# Mutating a nanobody against a metal-sulfur cluster assembly factor

The target, a metal-sulfur cluster assembly factor: MQPADIPTALKHRLQRIEDPEMGLSILDLGLIYGFEEKDNAVRLTMTLTSPTCPMGGLITDQVEEALAACFPGKPTEVVVTFDPPWTPERMTDDAF

The starting nanobody (numbered sequentially, not by an antibody scheme): QVQLQESGGGLVQAGGSLRLSCAASGRTSSRVLTGWFRKAPGKEREFVAAIVYVLDEIYYADSVKGRFAFSRDNAKNTVYLQMNSLKPEDTAVYYCVAISVEYDYYGNPTKYVYWGQGTQVTVSS

In silico complex, binder last:
Amino acid sequence: MQPADIPTALKHRLQRIEDPEMGLSILDLGLIYGFEEKDNAVRLTMTLTSPTCPMGGLITDQVEEALAACFPGKPTEVVVTFDPPWTPERMTDDAF
Amino acid sequence: QVQLQESGGGLVQAGGSLRLSCAASGRTSSRVLTGWFRKAPGKEREFVAAIVYVLDEIYYADSVKGRFAFSRDNAKNTVYLQMNSLKPEDTAVYYCVAISVEYDYYGNPTKYVYWGQGTQVTVSS
């Protein structure tokens, strides 16, 4: 999925969510793998820089809050995956 | 600002080796990543190898694992890519890349991506 498929309002909120270890937003790190609206629900698929990232819960909580703000009254889900694992290749993508 | 100067490319027979160098100058204290990408004619730019400094981890593309080795010399602000067991498929222009973060007065980060001019690697059969 391309980052350009994400609604503008959601992109703006995601840009403010930072990985405190890396000092960059989750968009600048390329942590978002996908976004879909299906069956009146919203799902965002993402990764972290490592499966042992100590800030993973904080980051995912902030993503849940962003989804809830952009899609009030809809069920939302954040899926964290490491398949494929994150690599720094994703940091050179300026699609946003 | 970061300036990157690659060297070490050339023509080599399959099975041979080359070592690429990338010397960095300018404002290097804000770098978060230094690494290598390659671009072959008719193909998309491909990630090769990089270090992410704060993680102290070196990453390799699957296509080069076990054949290429990334290293650095911090005293010279230089990174190296040792390329062994070269194949014709490794033929490409190899680019050094650096990523830096700069912060404004309020602490907001901005990502900057810097590319070198590239060095040609040609692997003949």

All structures and binding outcomes here were predicted by computer, not measured.

## A50→Y/V52→M/P109→H

In the nanobody's CDR2 loop, A50 grazed target P88 and V52 rested against target M22 and P88. In CDR3, P109 lay against target E18. The predictions suggested that these mutations together impaired binding, so the starting nanobody remained the working design.

H109 hydrogen-bonded to target Q15 and D28, and Y50 met target P88, but nanobody M52 and Y59 lost that proline. The larger CDR2 side chains may have disturbed the fit.

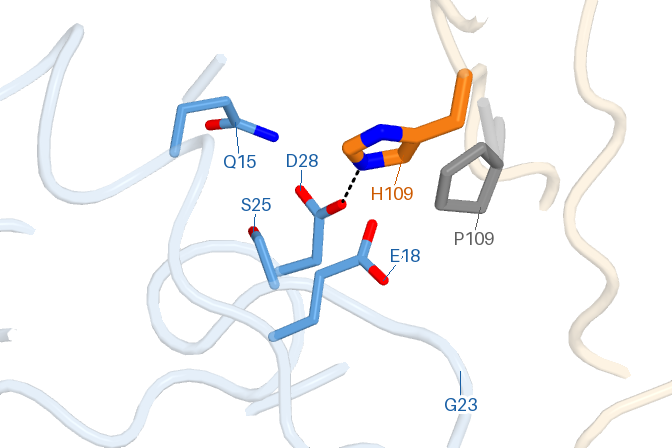
P109→H near target Q15, E18 and D28, with the old side chain gray, the new one orange and target residues blue. The close-ups each come from a single predicted structure, whose polar contacts are dashed; some don't hold up in repeat predictions, and the text doesn't count them.

## V32→A

V32, in CDR1, only brushed target M91. With alanine, the predicted hold was neither tighter nor looser, and valine stayed. A32 brushed the same methionine, so the trimmed methyl groups had probably contributed little.

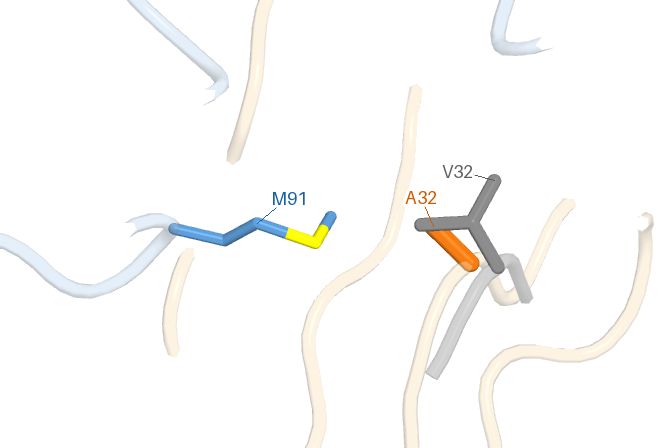
V32→A beside target M91.

## Y103→E

Y103, in CDR3, made marginal contact with target G23. What glutamate did, basically, was leave predicted binding as it was, and it was not kept. E103 found no lasting partner and nanobody P109 lost target E18, apparently at little cost.

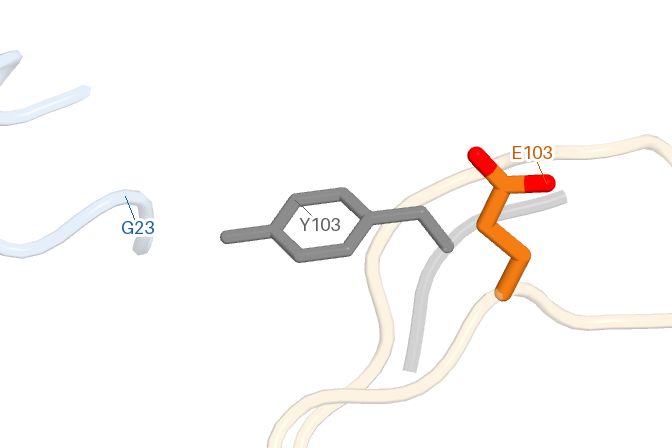
Y103→E beside target G23.

## N108→R

N108, in CDR3, had no consistent contact with the target. Arginine was predicted to improve binding and entered the working design.

R108 sat near target R16, a pairing of like charges that hardly explains a gain. Its neighbor P109 picked up target L24, so the benefit may have come indirectly, through the loop's position.

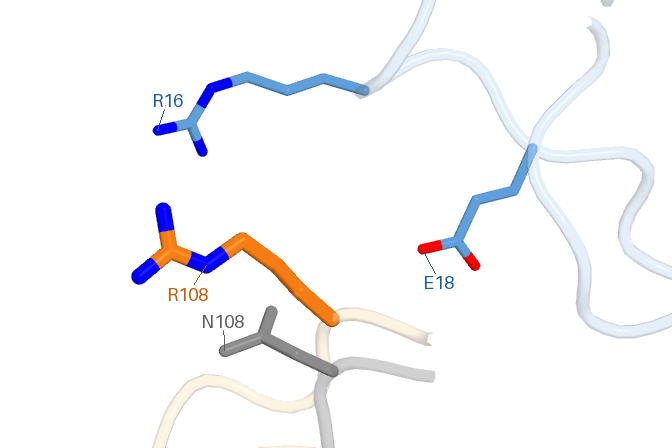
N108→R near target R16 and E18.

## P109→L

Nanobody P109 now lay against target E18 and L24. With leucine, the modelled hold was looser, so proline stayed. L109 kept no stable contact, and nanobody Y103 lost a hydrogen bond it had been making to the backbone of target G23. Leucine was perhaps too bulky for the loop to lie close.

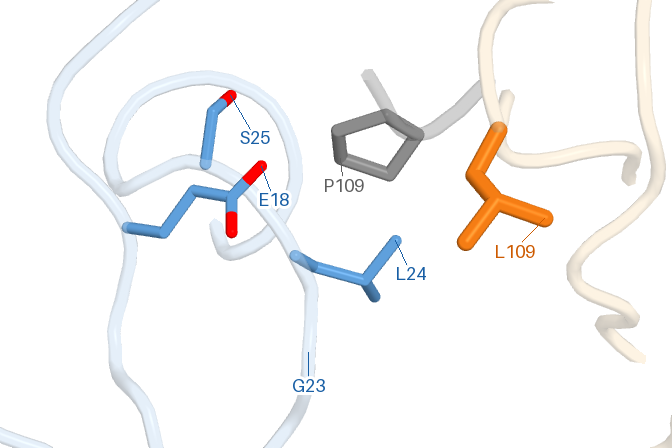
P109→L near target E18, G23 and L24.

## L33→T/Y59→I/P109→A

L33 in CDR1 and Y59 in CDR2 both leaned on target P88, while P109 touched target E18 and L24. What this trio did was sharply reduce predicted binding, and it was dropped.

The nanobody could not be placed reliably, leaving no contacts to interpret. Shrinking two partners of target P88 at once is a plausible cause, but no mutation could be singled out.

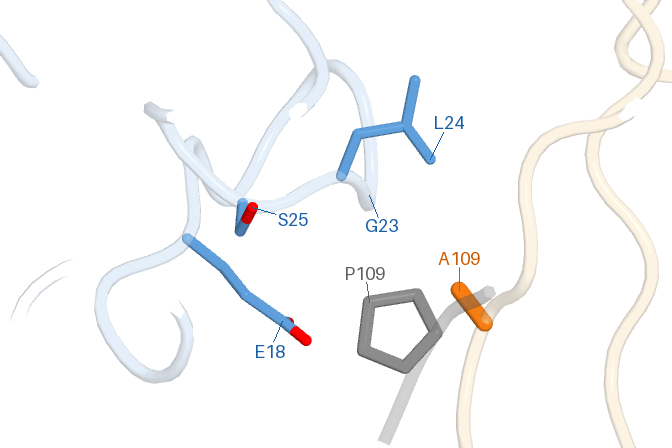
P109→A with target E18, G23 and L24.

## I99→T/Y103→L/K111→R

All three sites lay in CDR3. I99 touched target M91, while Y103 hydrogen-bonded to the target backbone at G23, and K111 at D28 and M91. The combination made no appreciable difference to computed binding and was not adopted.

The nanobody nevertheless shifted. T99 and framework F37 met target F96, R111 bonded to the backbone of target A95, and framework R45 formed a salt bridge with target D93. These gains may have offset the lost bonds and F37's departure from target E89 and T92.

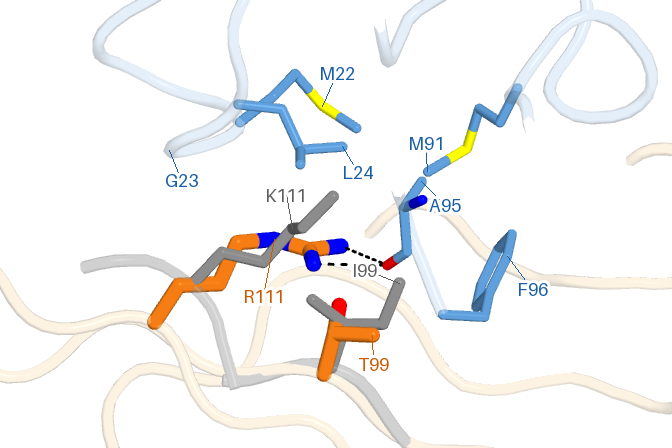
K111→R and I99→T near target L24, M91, A95 and F96, with the old binder laid onto the new pose.

## S30→N/E57→K/P109→S

S30 in CDR1 and E57 in CDR2 had no regular target partners, whereas P109 touched target E18 and L24. The predicted hold became tighter, and all three mutations joined the working design.

S109 hydrogen-bonded to target E18 through both backbone and side chain while still touching target L24. A small hydroxyl-bearing residue suits a nearby carboxylate, and N30 and K57 made no lasting contact. Serine was therefore the likeliest contributor, though it was never tested alone.

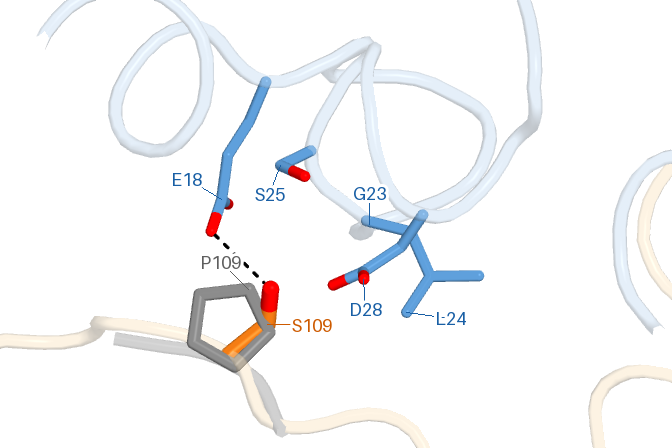
P109→S near target E18 and L24.

## Y103→Q

Nanobody Y103 rested on target G23 and hydrogen-bonded to its backbone. What glutamine did was reduce expected binding, so tyrosine stayed. Q103 had no stable partner, and nanobody S109 gained a bond to target G23 but lost its backbone bond to target E18, suggesting that the loop had resettled less favorably.

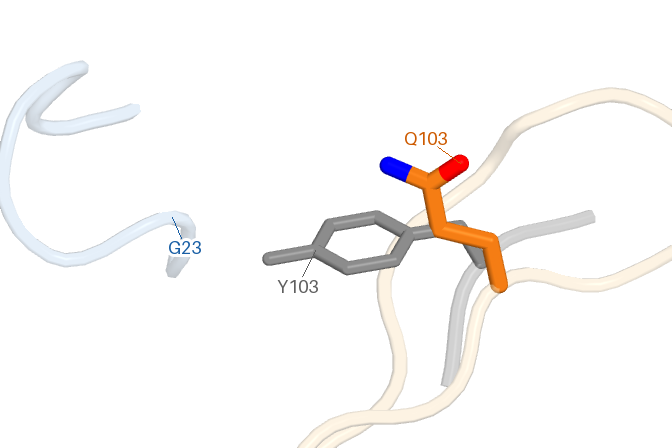
Y103→Q beside target G23.

## Y103→P

The same tyrosine, on target G23, was next replaced by proline. This was predicted to impair binding and was set aside. P103 did not engage the target, and nanobody V32 and S109 both lost target L24. Proline cannot donate a hydrogen bond, and its rigid ring may also have bent the loop.

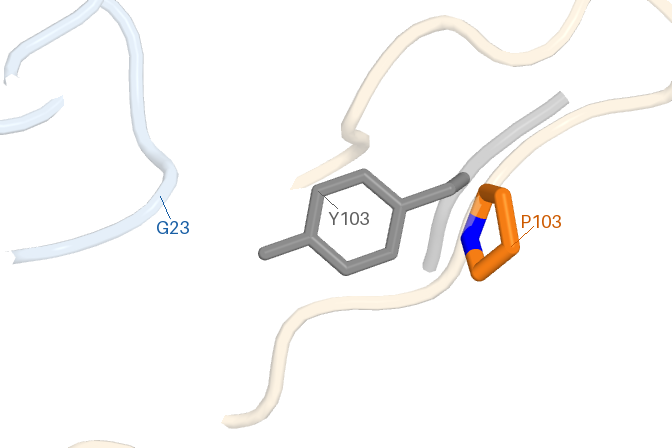
Y103→P beside target G23.

## L33→V

L33, in CDR1, sat against target P88. Valine left the modelled hold about the same and was not retained. V33 touched target P88 and M91, while nanobody S109 lost its backbone bond to target E18. A smaller hydrophobic side chain seemed adequate here.

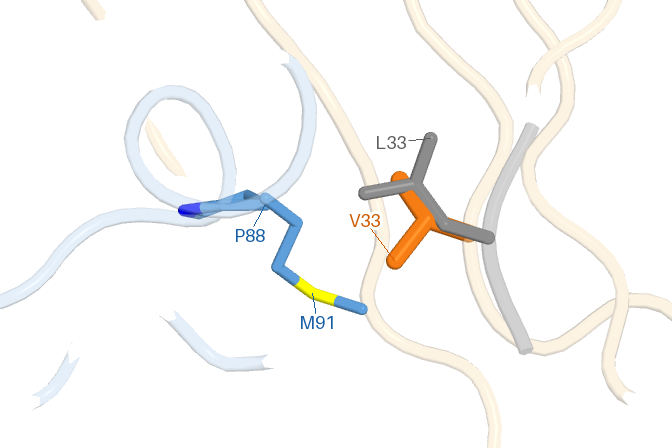
L33→V near target P88 and M91.

## L33→F/Y59→W/G107→V

Nanobody L33 touched target P88, Y59 covered target W86, T87 and P88, and G107 in CDR3 skimmed target E18. The net effect was to reduce predicted binding, and the mutant was discarded.

F33 added target M91 and T92, W59 kept tyrosine's partners, and V107 had none. However, framework F47 lost target P88 and framework W115 lost target T92, so the bigger rings may have displaced existing contacts.

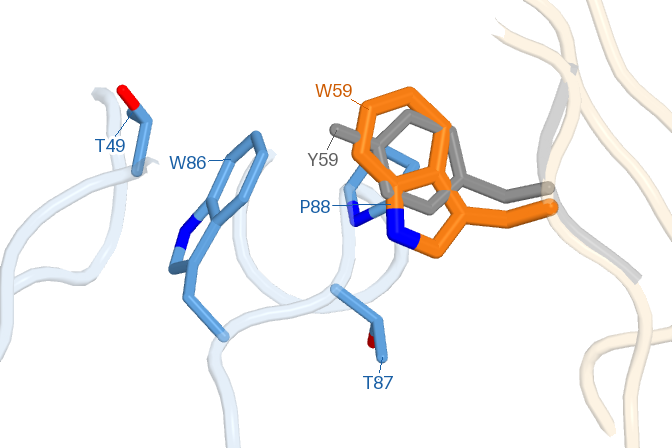
Y59→W near target W86, T87 and P88.

## A50→E

A50, in CDR2, lay just within reach of target P88. Glutamate was predicted to impair binding severely, and alanine stayed.

No dependable pose emerged. In the earlier arrangement, the carboxylate would probably have been crowded against nonpolar target P88 and near acidic E89, shedding water with no positive charge to compensate.

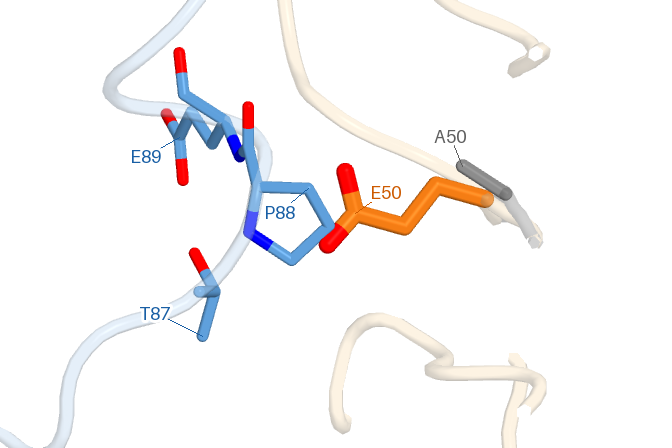
A50→E laid onto the earlier design's pose, near target T87, P88 and E89.

## Y103→R

Nanobody Y103 still lay on target G23, bonded to its backbone. With arginine, the computed hold was tighter, and R103 entered the working design.

R103 hydrogen-bonded to the backbone of target P20, and the nanobody shifted. Its V32 moved from target L24 to M22, F37 from target E89 to F96, and V52 gained target W86, while L33 left target P88. Arginine's long reach and hydrogen-bond donors suit a backbone carbonyl and may have anchored this arrangement.

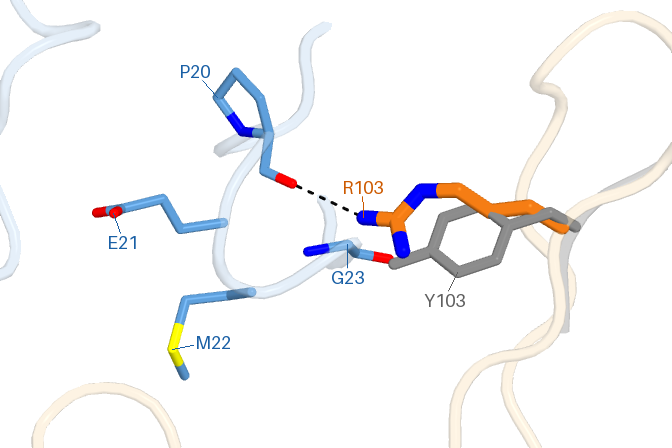
Y103→R near target P20 and G23, with the old binder laid onto the new pose.

## V32→M/V52→I/S109→H

Nanobody V32 touched target M22, V52 touched target M22, W86 and P88, and S109 hydrogen-bonded to target E18. What these mutations did was greatly reduce predicted binding, so none was kept.

Each new residue retained those partners, and M32 and H109 added target L24 and G23, respectively. Yet the nanobody moved, pulling F37 off target F96 and F47 off target P88. Extra bulk may have bought local contact at the expense of overall fit.

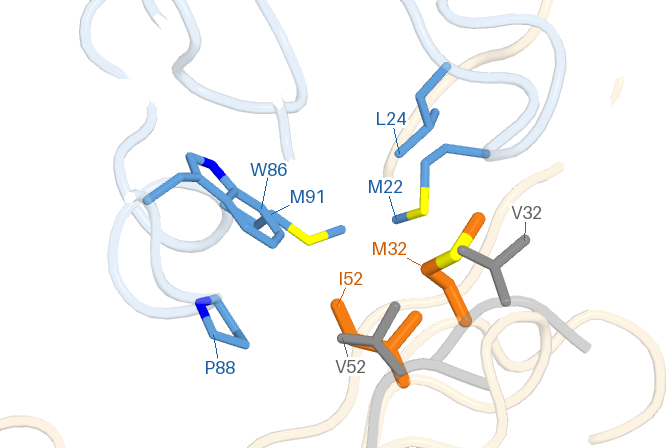
V52→I and V32→M near target M22, L24, W86 and P88.

## R103→M

Nanobody R103 was bonded to the backbone of target P20. Methionine was predicted to impair binding greatly, and arginine stayed.

M103 found no stable partner, and the nanobody shifted, returning F37 from target F96 to E89 and T92. Methionine is long but its side chain donates no hydrogen bond, so length alone seemed insufficient.

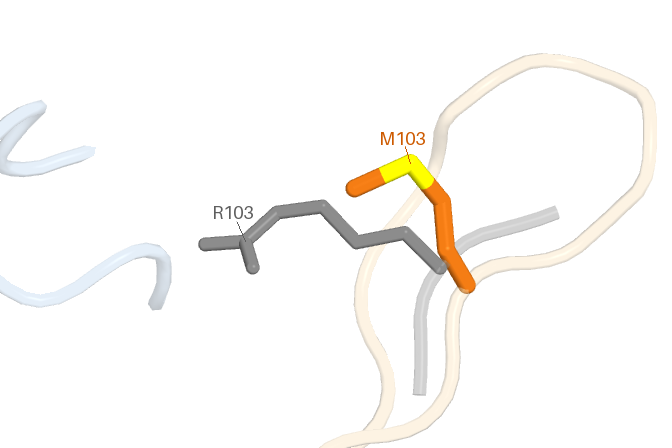
R103→M, with the old binder laid onto the new pose and no target residue close enough to draw.

## L55→W/S109→Y/K111→N

L55, in CDR2, grazed target T49, S50 and W86, and S109 bonded to target E18. Nanobody K111 touched target L24, formed a salt bridge with target D28 and bonded to the target backbone at D94 and A95. The mutant's predicted hold was looser, and it was dropped.

W55 spread across target E21, T49, S50 and C53, but Y109 touched target E18 without a hydrogen bond and N111 kept only target L24. The lost polar interactions probably outweighed the added packing.

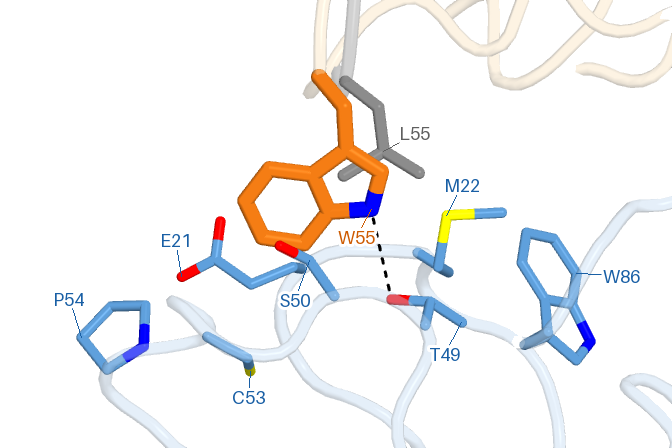
L55→W near target E21, T49, S50 and C53.

## R103→T

Nanobody R103, the partner of target P20, was changed to threonine. What this did was cut modelled binding steeply, so arginine remained.

T103 made no lasting contact, the pose changed, and nanobody V32, V52 and V97 lost target M22, W86 and F96, respectively. Threonine can donate a hydrogen bond but was presumably too short to reach.

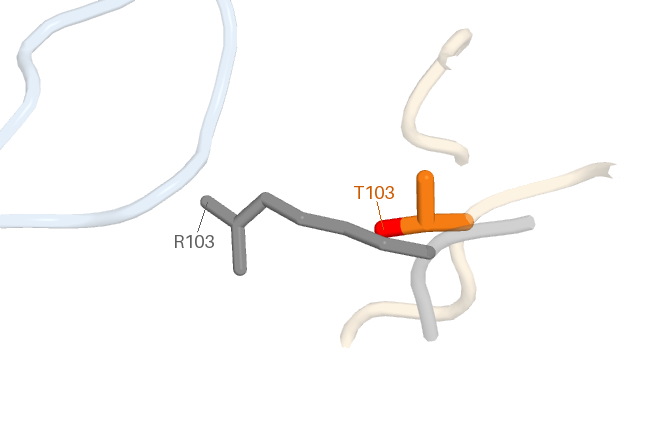
R103→T, with the old binder laid onto the new pose and no target residue near enough to show.

## L55→I

Nanobody L55 lightly touched target T49, S50 and W86. Isoleucine made no real difference to predicted binding and was not kept. I55 settled against target T49, probably too minor an adjustment to matter.

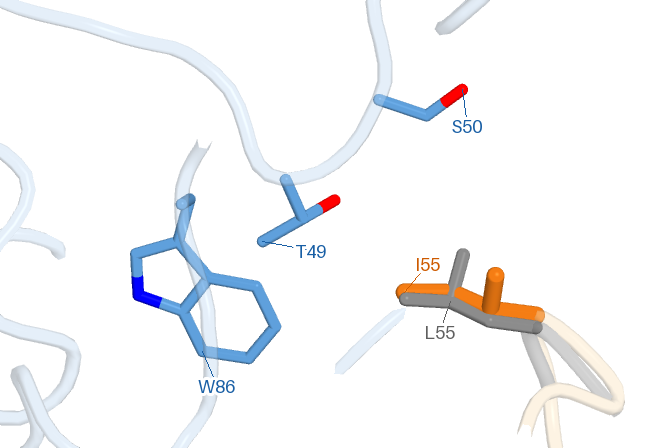
L55→I near target T49, S50 and W86.

## The final design and what the target wants

The best design carried S30→N/E57→K/Y103→R/N108→R/P109→S and was predicted to bind far better than the starting nanobody.

Its sequence: QVQLQESGGGLVQAGGSLRLSCAASGRTSNRVLTGWFRKAPGKEREFVAAIVYVLDKIYYADSVKGRFAFSRDNAKNTVYLQMNSLKPEDTAVYYCVAISVERDYYGRSTKYVYWGQGTQVTVSS

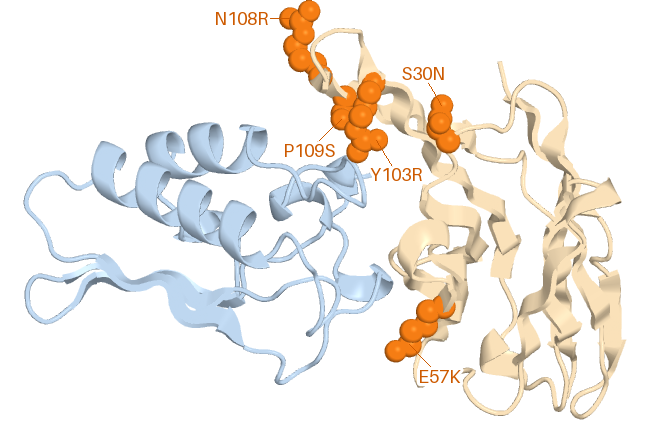
The final complex, with the target pale blue, the binder pale orange and side chains that differ from the start as orange spheres.

The predictions favored two hydrophobic patches. Nanobody V32, F47, V52 and Y59 together covered target M22, W86 and P88, while F37, V97, I99, V113 and W115 gathered around target F96.

Around these, they favored well-placed polar groups: arginine at 103 for the backbone of target P20, a small hydrogen-bonding residue at 109 for target E18, and positive charges at 111 and 45 for target D28 and D93. Arginine at 108 also helped, for reasons the contacts left unclear. Conservative swaps at nanobody positions 33 and 55 were tolerated.

The predictions disfavored glutamate at nanobody position 50, leucine at 109, and methionine or threonine in place of R103. They also went against enlarging several interface residues at once, even when the new side chains touched more of the target.